Substitutions in a minibinder against a Fusarium protein kinase domain

A tryptophan on one of the target's helices is the landmark of this site, with side chains from two binder helices gathered around it. The target is a protein kinase domain-containing protein from Fusarium, possibly just one domain of it, and the binder is a helical minibinder of 91 residues. All structures and binding outcomes here are computer predictions, not measurements.

Target sequence: MARTVRNKPTLATTYRTATGPRNVPLTDPQGHRLQSPIEIGGVSVYSRDANSVVFIPSCRFWTDGEEDDEPDASWREESQAFNCFKTSYAYNMIGEEHPRIVPVVRILGQDAWTGLPILPKPSGGSLENFLERHGDQLYAARSDVSSPPTRIKPEFLPLAYQWSLQLLSALSFLHSHNIAYGELLDANCWLSEPSLSVALAGFLGSDFSDSASGRNLPGIFFSGYEFSPASLPFERAISVPTAQTDMFMFGRLVYEIMTSYIPGYGIGRDWGETQRLMREQDWLPDLEDEFMGEILHKCWKFEYEEIEELQSEVQSFVESRGWTIRGDELEGLDIDSIRQQLEVRE

Starting binder sequence: KYKEVRKVKSELKDLFFYLRKKYESGEMSFEEIVEWMVRFIRRVFKKYDSEEKAEEKVKKLREFAEKDKNFIKIALLLADLVLSFVAEKEQ

Predicted complex (target, then binder):
């Protein structure tokens, strides 16, 4: 297996399918090389034109001196091609749109197995990019809180509440189609301008079955390694995505939104010590109730049987904070003011 | 924000998908699975000029593999050996 991939690919990418390797040109509709890939879950997302992006297996363009030790990259290409196929498959299987699921524009390719999903370009970028770009403005160090040292500022906290509601709308829709989302990471959450509304992009990590064909489209739940509380036994930290693991990941993502840290990080302990505390002492990172701390702990302890229970509890919590909810939005939330505050830093 | 840890974790997911598929189909033996994991350790550690430490981790992986031929458990050990190292370097 020392050499299973071509040495120096050109402008085309090579990826593996069930029937063997394929070349897919990496050009826009005008024939120019696609620009500036963004890697999400091992798949590259390229700007295809002014209004769209395309998901491509991360076969990587060769760059000078970079690819000499990639003779075994076939495993990455096969997995990533499968994840692109799985994304295209899920869009076809669902067959309907939802406001919190980024729609497919079309599927590029000769068949569904090798099809590459084309999605609308995220006008607000990814949540990951947003939190990174605006981090200094969104978060404040607070001496009156437990670790980690930062919390989302009060003027932005309602936006975090709204994102939580919208993510739950997306998950509720997917679970009603028997799809476990799997990869609920900030990179897979895309924002719209000017509303800053969030939607889930693609199904790269998802797990589902197509009852019409009997086909299984497996995912891998692996996010438990970074955060392995006692409720998630070590032997299950790599498993199959389920509705339960989606709620676990929701808790983890909301924690990251509220604090800018992965749970267990930023607490003055190294990685190994943190993992040991969680497993041996049943330790969980603390979070104040105004940041949904009790709900997040319930997510991590698997205390919700279905997404609708979690959704109801988050809705009740947000209402208890003084907001009227309309669908999955906060009535009266002044998004224009939020955007203006973030722009002033520049 | 632990971007390198997330990147390496993504690569591990791809590796686990590939290896699990090959193992369940009978195309690869458990011993072949372990050798793929060894190569992954060496590749990651080479990026950080830490090839001597890589051999220490390889030894731990092989010793575990002789004792317990469980894919999930050895995959978790690989993740622990690699991600703890990357996390340390990213700090």
């Amino acid at each position: 297996m020392a050499r299973t991939v071509r040495n120096k690919p050109t402008l085309a990418t090579t990826y593996r399918t069930a029937t063997g390797p394929r070349n897919v040109p990496l050009t826009d509709p005008q024939g120019h090389r696609l620009q500036s890939p963004i890697e999400i879950g091992g798949v590259s997302v390229y700007s295809r034109d002014a209004n769209s992006v395309v998901f491509i297996p991360s076969c990587r363009f060769w760059t000078d001196g970079e690819e000499d030790d990639e003779p075994d990259a076939s495993w990455r290409e096969e997995s990533q091609a499968f994840n692109c196929f799985k994304t295209s498959y899920a869009y076809n299987m669902i067959g309907e749109e939802h406001p919190r699921i980024v729609p497919v524009v079309r599927i590029l390719g000769q068949d569904a197995w090798t099809g590459l999903p084309i999605l609308p370009k995220p006008s607000g970028g990814s949540l990951e990019n947003f939190l990174e770009r605006h981090g200094d403005q969104l978060y404040a160090a607070r001496s009156d809180v437990s670790s980690p040292p930062t919390r989302i500022k009060p003027e932005f906290l309602p936006l975090a509440y709204q994102w939580s509601l919208q993510l739950l709308s997306a998950l509720s829709f997917l679970h009603s189609h028997n799809i476990a989302y799997g990869e609920l990471l900030d990179a897979n959450c895309w924002l719209s301008e000017p509303s800053l509304s969030v939607a889930l992009a693609g199904f790269l990590g998802s797990d589902f079955s197509d009852s019409a064909s009997g086909r299984n489209l497996p995912g891998i739940f692996f996010s438990g390694y970074e955060f392995s509380p006692a409720s998630l036994p070590f032997e299950r930290a790599i498993s199959v995505p389920t509705a339960q693991t989606d709620m676990f990941m929701f808790g983890r993502l909301v924690y990251e939104i509220m604090t800018s840290y992965i749970p267990g990080y930023g607490i003055g302990r190294d990685w190994g010590e943190t993992q040991r505390l969680m497993r041996e002492q049943d330790w969980l990172p603390d979070l104040e109730d105004e940041f949904m701390g009790e709900i997040l702990h319930k997510c991590w302890k698997f205390e919700y049987e279905e997404i609708e229970e979690l959704q109801s509890e988050v809705q009740s919590f947000v209402e208890s904070r003084g907001w009227t909810i309309r669908g999955d939005e906060l009535e009266g939330l002044d998004i224009d003011s939020i955007r203006q505050q973030l722009e002033v830093r520049e | 924000k632990y971007k390198e840890v997330r990147k390496v974790k993504s690569e591990l997911k791809d590796l686990f998908f590939y290896l699990r598929k090959k193992y369940e189909s009978g195309e690869m033996s458990f011993e072949e699975i372990v050798e793929w994991m060894v190569r992954f350790i060496r590749r990651v550690f080479k990026k950080y000029d830490s090839e001597e430490k890589a051999e220490e981790k390889v030894k731990k992986l092989r010793e575990f593999a002789e004792k317990d031929k469980n894919f999930i458990k050895i995959a978790l050990l690989l993740a622990d050996l690699v991600l703890s190292f990357v996390a340390e370097k990213e700090q």

The tryptophan is target W75, which initially meets binder D14, L15 and Y18 from helix 1 and W36 and F40 from helix 2. Target F222, on a loop, lies between binder helices 1 and 4, and helix 4 continues across target I238, Y225 and W271. Each trial modifies the best design so far, called the incumbent, and is compared with it.

Trial 1 makes K13E/F17I in helix 1. Binder K13 lies against target F222 and forms a salt bridge with E183, while binder F17 touches target S79 and F82. For this variant, the predicted binding affinity declines. The new glutamate still meets F222 but puts a negative charge beside E183, and the isoleucine touches target I220 instead. Salt bridges from binder K9 and K21 also disappear. Turning attraction into repulsion is a plausible cause, although neither substitution is tested alone.

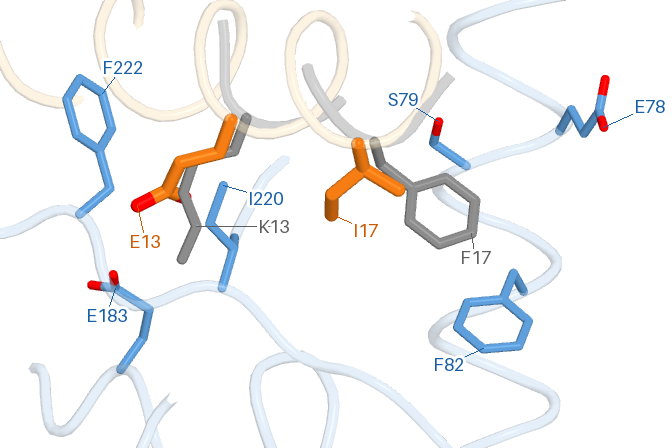
K13E/F17I near target F82, E183, I220 and F222, with old side chains in gray, new ones in orange and target residues in blue. These views use one predicted model apiece and draw its polar contacts as dashes; some don't hold up in repeat predictions, and the text doesn't count them.

Trial 2 makes L15Q/I72S. Binder L15 rests on target W75, and binder I72, in helix 4, rests on target I238. The pair is predicted to hurt binding. The glutamine stays against W75, but the serine only grazes target F234, E235 and I238. Both substitutions put a polar group where a hydrocarbon side chain covered a hydrophobic surface, so either could account for the loss.

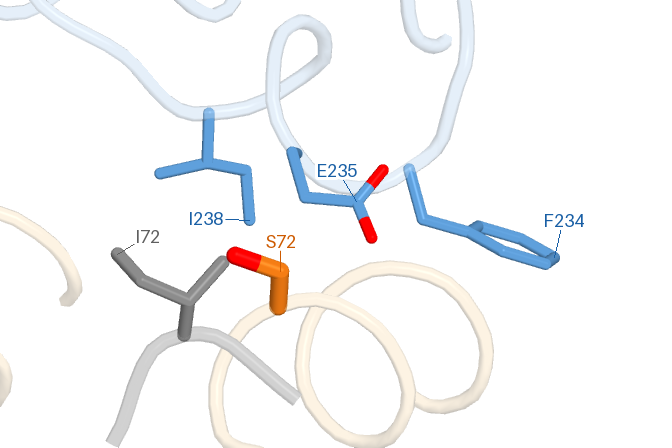
I72S with target F234, E235 and I238.

Trial 3 makes D14N. Binder D14 touches target W75, R76 and S79 and hydrogen bonds to Q80. The variant is expected to bind about as well as the incumbent. The asparagine keeps W75 and S79, gives up R76 and Q80, and has a backbone hydrogen bond with S79, while binder R43 gains a salt bridge to target D68. The charge at position 14 appears dispensable when a polar residue of similar size replaces it. The starting design remains the incumbent.

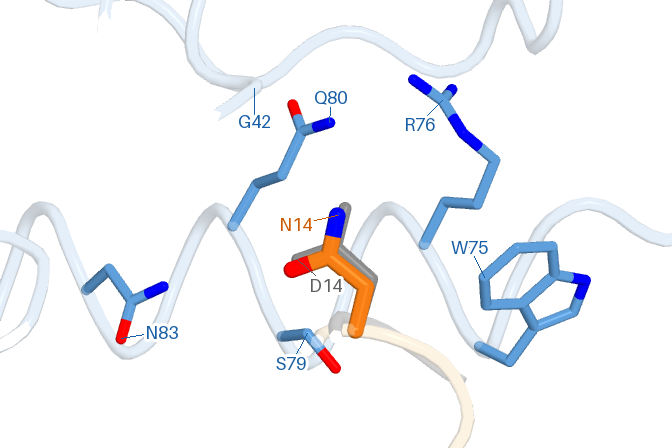
D14N with target W75, R76, S79 and Q80.

Trial 4 makes R6K/E11D, both in helix 1. Binder R6 forms salt bridges with target E128 and E256 but sits near the positive R252, and binder E11 lies against target R76. The sequence containing both is modelled as binding more tightly, and it becomes the incumbent. The lysine keeps those salt bridges, adds target D186 and no longer crowds R252. The shorter aspartate touches target W75 and forms a salt bridge with R76. Neither charge changes sign, so better placement of one or both is the likely explanation.

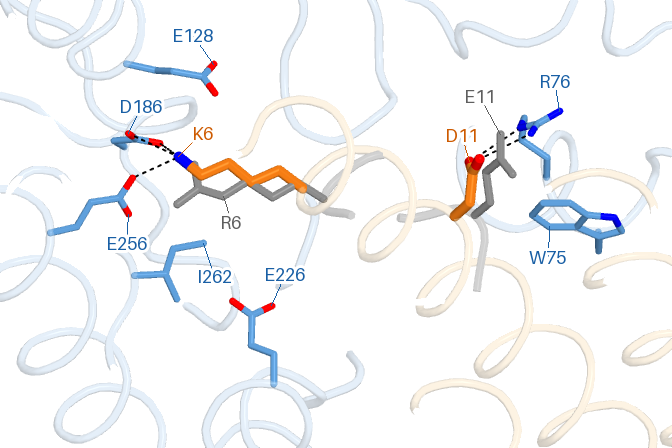
R6K/E11D with target W75, R76, E128, D186 and E256.

Trial 5 makes F17H/Y18F. In the incumbent, binder F17 touches target F82, P218 and I220, and binder Y18 touches target W75 and E78. Predicted affinity falls for this variant. The histidine meets S79 and F82 but leaves P218 and I220, while the phenylalanine keeps the tyrosine's partners. The histidine may give up loop contact without adequate polar bonding in return, but removal of the tyrosine hydroxyl could also matter.

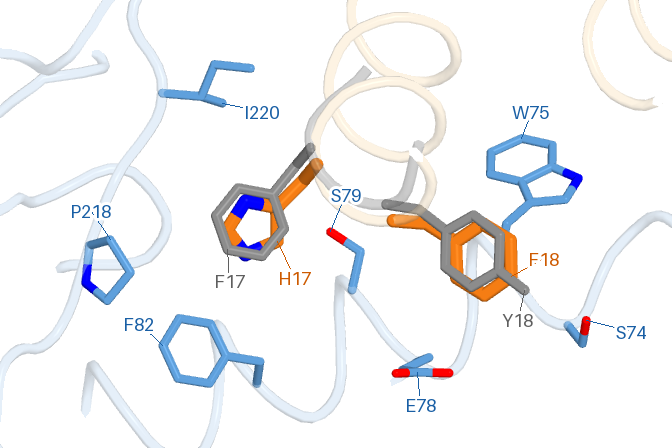
F17H/Y18F with target W75, E78, S79, F82, P218 and I220.

Trial 6 makes F17M/S84F. Binder F17 again starts against target F82, P218 and I220, whereas binder S84, in helix 4, has no stable partner. These substitutions leave predicted binding essentially unchanged. The methionine lies along target G219 and I220, and the new phenylalanine reaches target Y225 and W271. Added aromatic contact may offset the loss of F82, or both changes may be minor. Neither is carried forward.

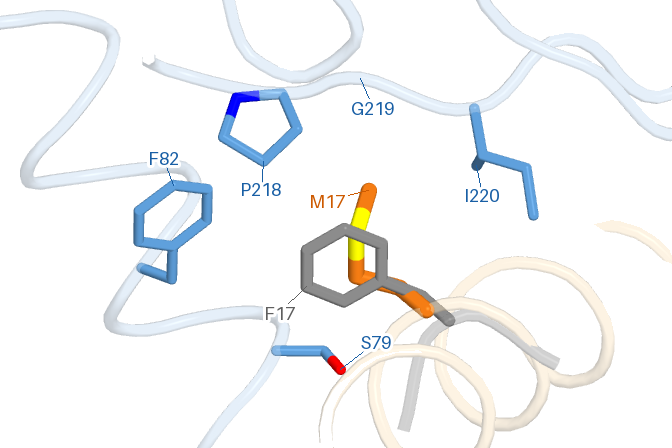
F17M with target F82, P218, G219 and I220.

Trial 7 makes Y2H/L83I. Binder Y2, in the N-terminal loop, touches target Y261, I262 and Y265, and binder L83 touches target Y225. The variant should bind about the same, according to the prediction. The histidine retains the tyrosine's partners, and the isoleucine keeps Y225 while adding target W271. Exchanging one ring for another and one aliphatic residue for another probably preserves the fit. The incumbent stands.

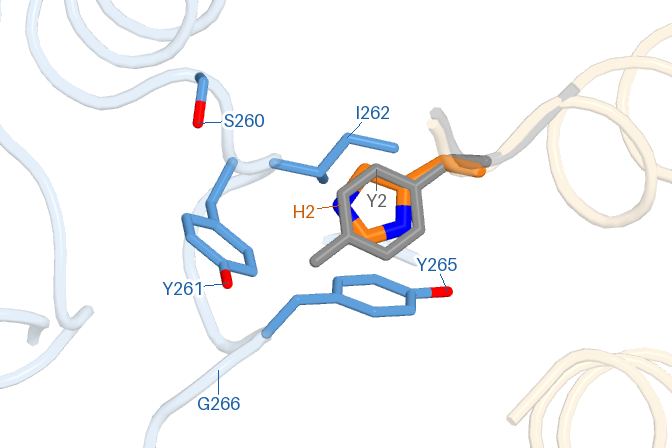
Y2H with target Y261, I262 and Y265.

Trial 8 makes D80E in helix 4. Binder D80 lies against target Y225 and hydrogen bonds to it. The sequence containing D80E binds with much the same computed tightness and is not kept. The longer glutamate loses the hydrogen bond and only brushes Y225, which suggests that the bond contributes little.

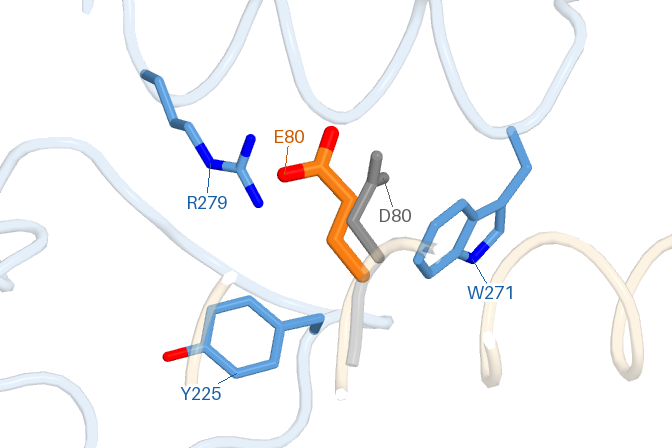
D80E with target Y225, W271 and R279.

Trial 9 makes D80A, replacing the same binder aspartate and its link to target Y225. For this variant, predicted affinity holds steady, and the incumbent stays. The alanine still touches Y225 despite having neither a charge nor a hydrogen-bonding side chain. Together with D80E, this indicates a tolerant position, perhaps because a hydrogen bond to the target merely replaces one to water.

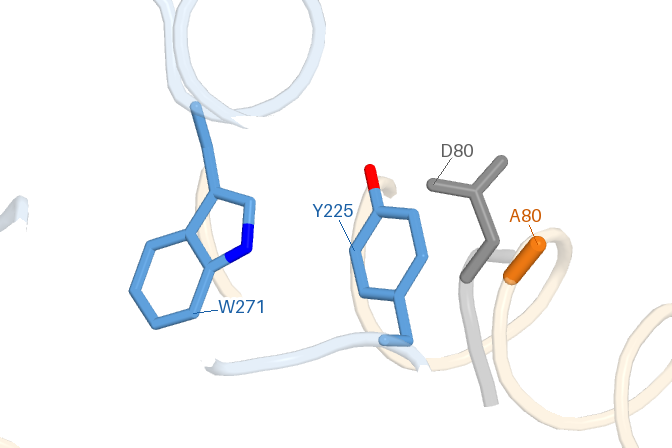
D80A with target Y225 and W271.

Trial 10 makes F17Q/S84F. Binder F17 contacts target F82, P218 and I220, and binder S84 has no lasting contact. The pair is predicted to help binding and gives a new incumbent. The glutamine keeps F82 and hydrogen bonds to target N83 and to both the side chain and backbone of target S79. Binder F84 lies on target W271 and G272, and binder R20 gains a hydrogen bond to the target G219 backbone.

This variant differs from that of trial 6 only at position 17, so glutamine is favored over methionine there. Its amide probably satisfies polar groups with which the phenylalanine, isoleucine, histidine and methionine form no hydrogen bonds. The separate contribution of S84F is unknown.

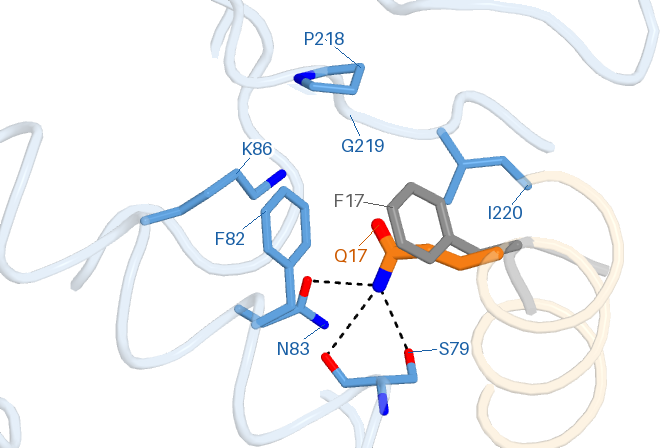
F17Q with target S79, F82, N83, P218 and I220.

Trial 11 makes K1R/L76F. Binder K1 has no persistent partner in this incumbent, while binder L76, in helix 4, touches target F234, A237 and I238. The variant is expected to bind about equally well and is set aside. The arginine also finds no partner. The phenylalanine keeps the leucine's contacts and extends to target Y225 and R279, so there seems to be room for a larger residue but little reward for it.

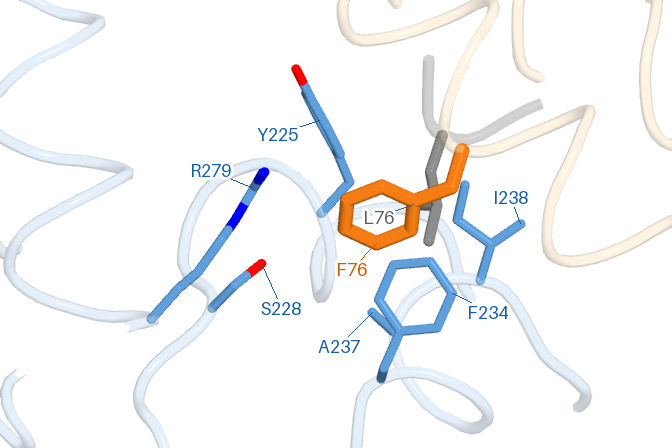
L76F with target Y225, F234, A237, I238 and R279.

Trial 12 makes L12E/A87I. Binder L12 sits against target F222, and binder A87, late in helix 4, sits against target W271. The sequence containing them is predicted to bind far more loosely. The glutamate remains against F222, while the isoleucine has no stable target contact. Binder A79 loses F222, and the side-chain hydrogen bonds from binder D14 and Q17 to target S79 disappear. Burying a carboxylate against an aromatic ring is costly and is the likelier cause, though the bulkier residue at 87 may contribute.

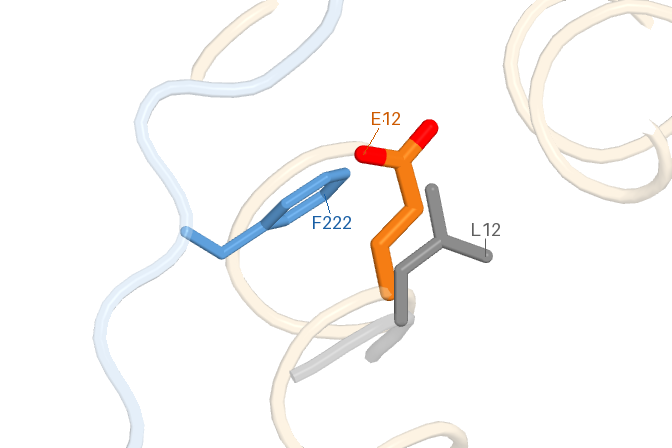
L12E with target F222.

Trial 13 makes L76F/A79I in helix 4. Binder L76 contacts target F234, A237 and I238, and binder A79 contacts target F222 and Y225. Computed affinity declines for this variant. The phenylalanine again adds Y225 and R279, the isoleucine keeps the alanine's partners, and binder V5 loses target W271. Because L76F is tolerated alongside K1R, suspicion falls on A79I, whose branched side chain may be too large for this space, at least with phenylalanine nearby.

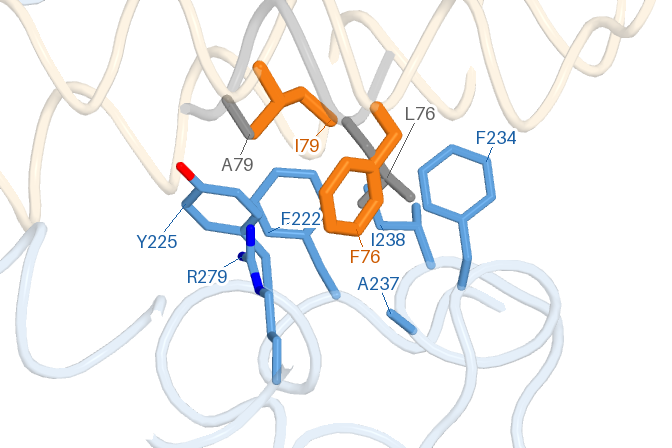
L76F/A79I with target F222, Y225, F234, A237, I238 and R279.

Trial 14 makes L76R, again replacing the binder leucine that meets target F234, A237 and I238. The substitution makes no clear difference to predicted binding and is not retained. The arginine touches target Y225, F234 and I238, with its charge close to that of target R279. Its long aliphatic stem probably stands in for leucine, consistent with a position that also accepts phenylalanine.

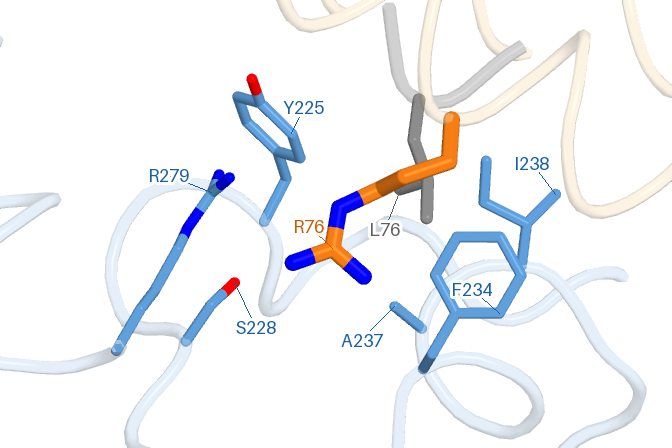
L76R with target Y225, F234, I238 and R279.

Trial 15 makes K9Q in helix 1. Binder K9 touches target F222 and forms a salt bridge with E226, but it also lies near the positive R252. The variant is expected to bind the target better and becomes the incumbent. The glutamine contacts F222 and E226 without carrying a charge. Relief of repulsion from R252, perhaps with a lower cost of burial beside F222, seems to outweigh the lost salt bridge.

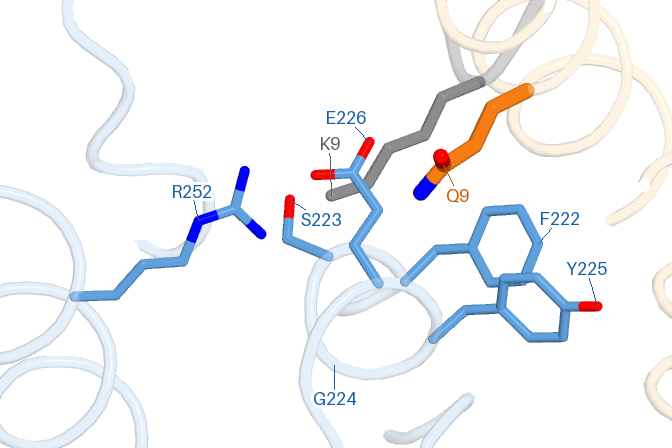
K9Q with target F222, E226 and R252.

Trial 16 makes L15F/L83R. Binder L15 rests on target W75, and binder L83 on target Y225. The sequence containing this pair is modelled as binding more loosely. The phenylalanine still meets W75. The arginine hydrogen bonds to the backbone of target G224 and Y225 and touches Y225, W271 and Q275, but it approaches the like charge of R279. The binder also shifts on the target, and binder D14 loses its hydrogen bond to target S79. Repulsion or added bulk at either position could outweigh the new bonds.

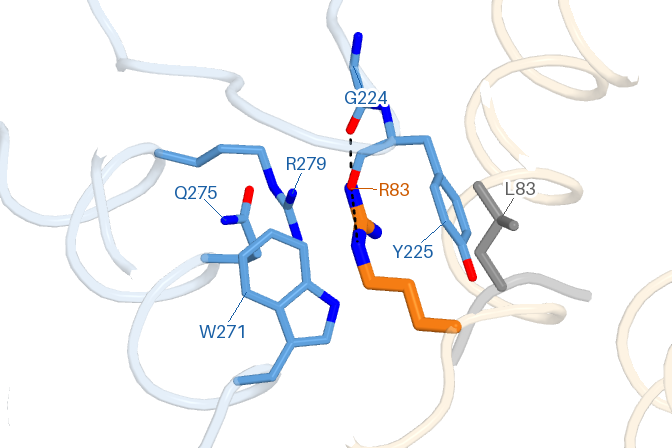
L83R with target G224, Y225, W271, Q275 and R279.

The best design overall is that of trial 15, carrying R6K/K9Q/E11D/F17Q/S84F. It is predicted to bind far better than the starting design, and its interface is modelled with confidence.

Final binder sequence: KYKEVKKVQSDLKDLFQYLRKKYESGEMSFEEIVEWMVRFIRRVFKKYDSEEKAEEKVKKLREFAEKDKNFIKIALLLADLVLFFVAEKEQ

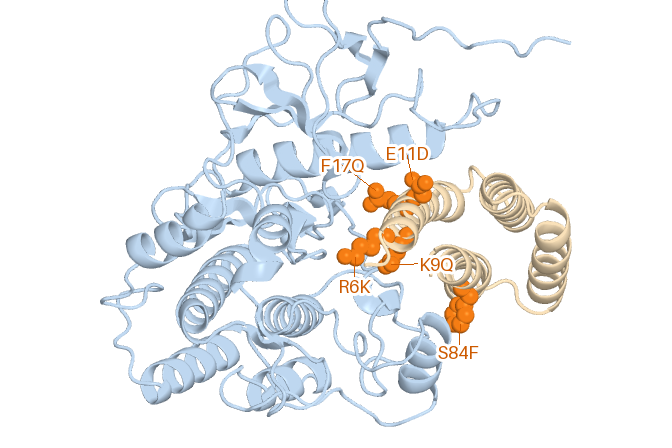
The final complex, with the target in pale blue, the binder in pale orange and side chains that differ from the start as orange spheres.

The predictions favor a binder that covers the target's aromatic residues with closely fitting hydrophobic side chains. On the binder, that means L15, Y18, W36 and F40 around target W75, and L12, F16 and a small A79 around target F222. Binder I72 covers target I238, while L83, F84 and A87 lie along target Y225 and W271. Much of this evidence comes from paired substitutions or unchanged contacts, so individual contributions remain uncertain.

Among the binder's polar positions, the clearest preferences are a neutral glutamine at 9, between opposing target charges, and a glutamine at 17 to hydrogen bond with target S79 and N83. A positive residue at 13 suits target E183, and aspartate at 11 suits target R76. Lysine at 6 is favored together with that aspartate, although it holds no stable contact in the final model. Binder positions 76 and 80 tolerate varied side chains, and 14 accepts asparagine. The predictions argue most strongly against the pairing of an acid at 12 with extra bulk at 87, and they also advise caution with an acid at 13, polar residues at 15 and 72, a larger residue at 79 and arginine at 83.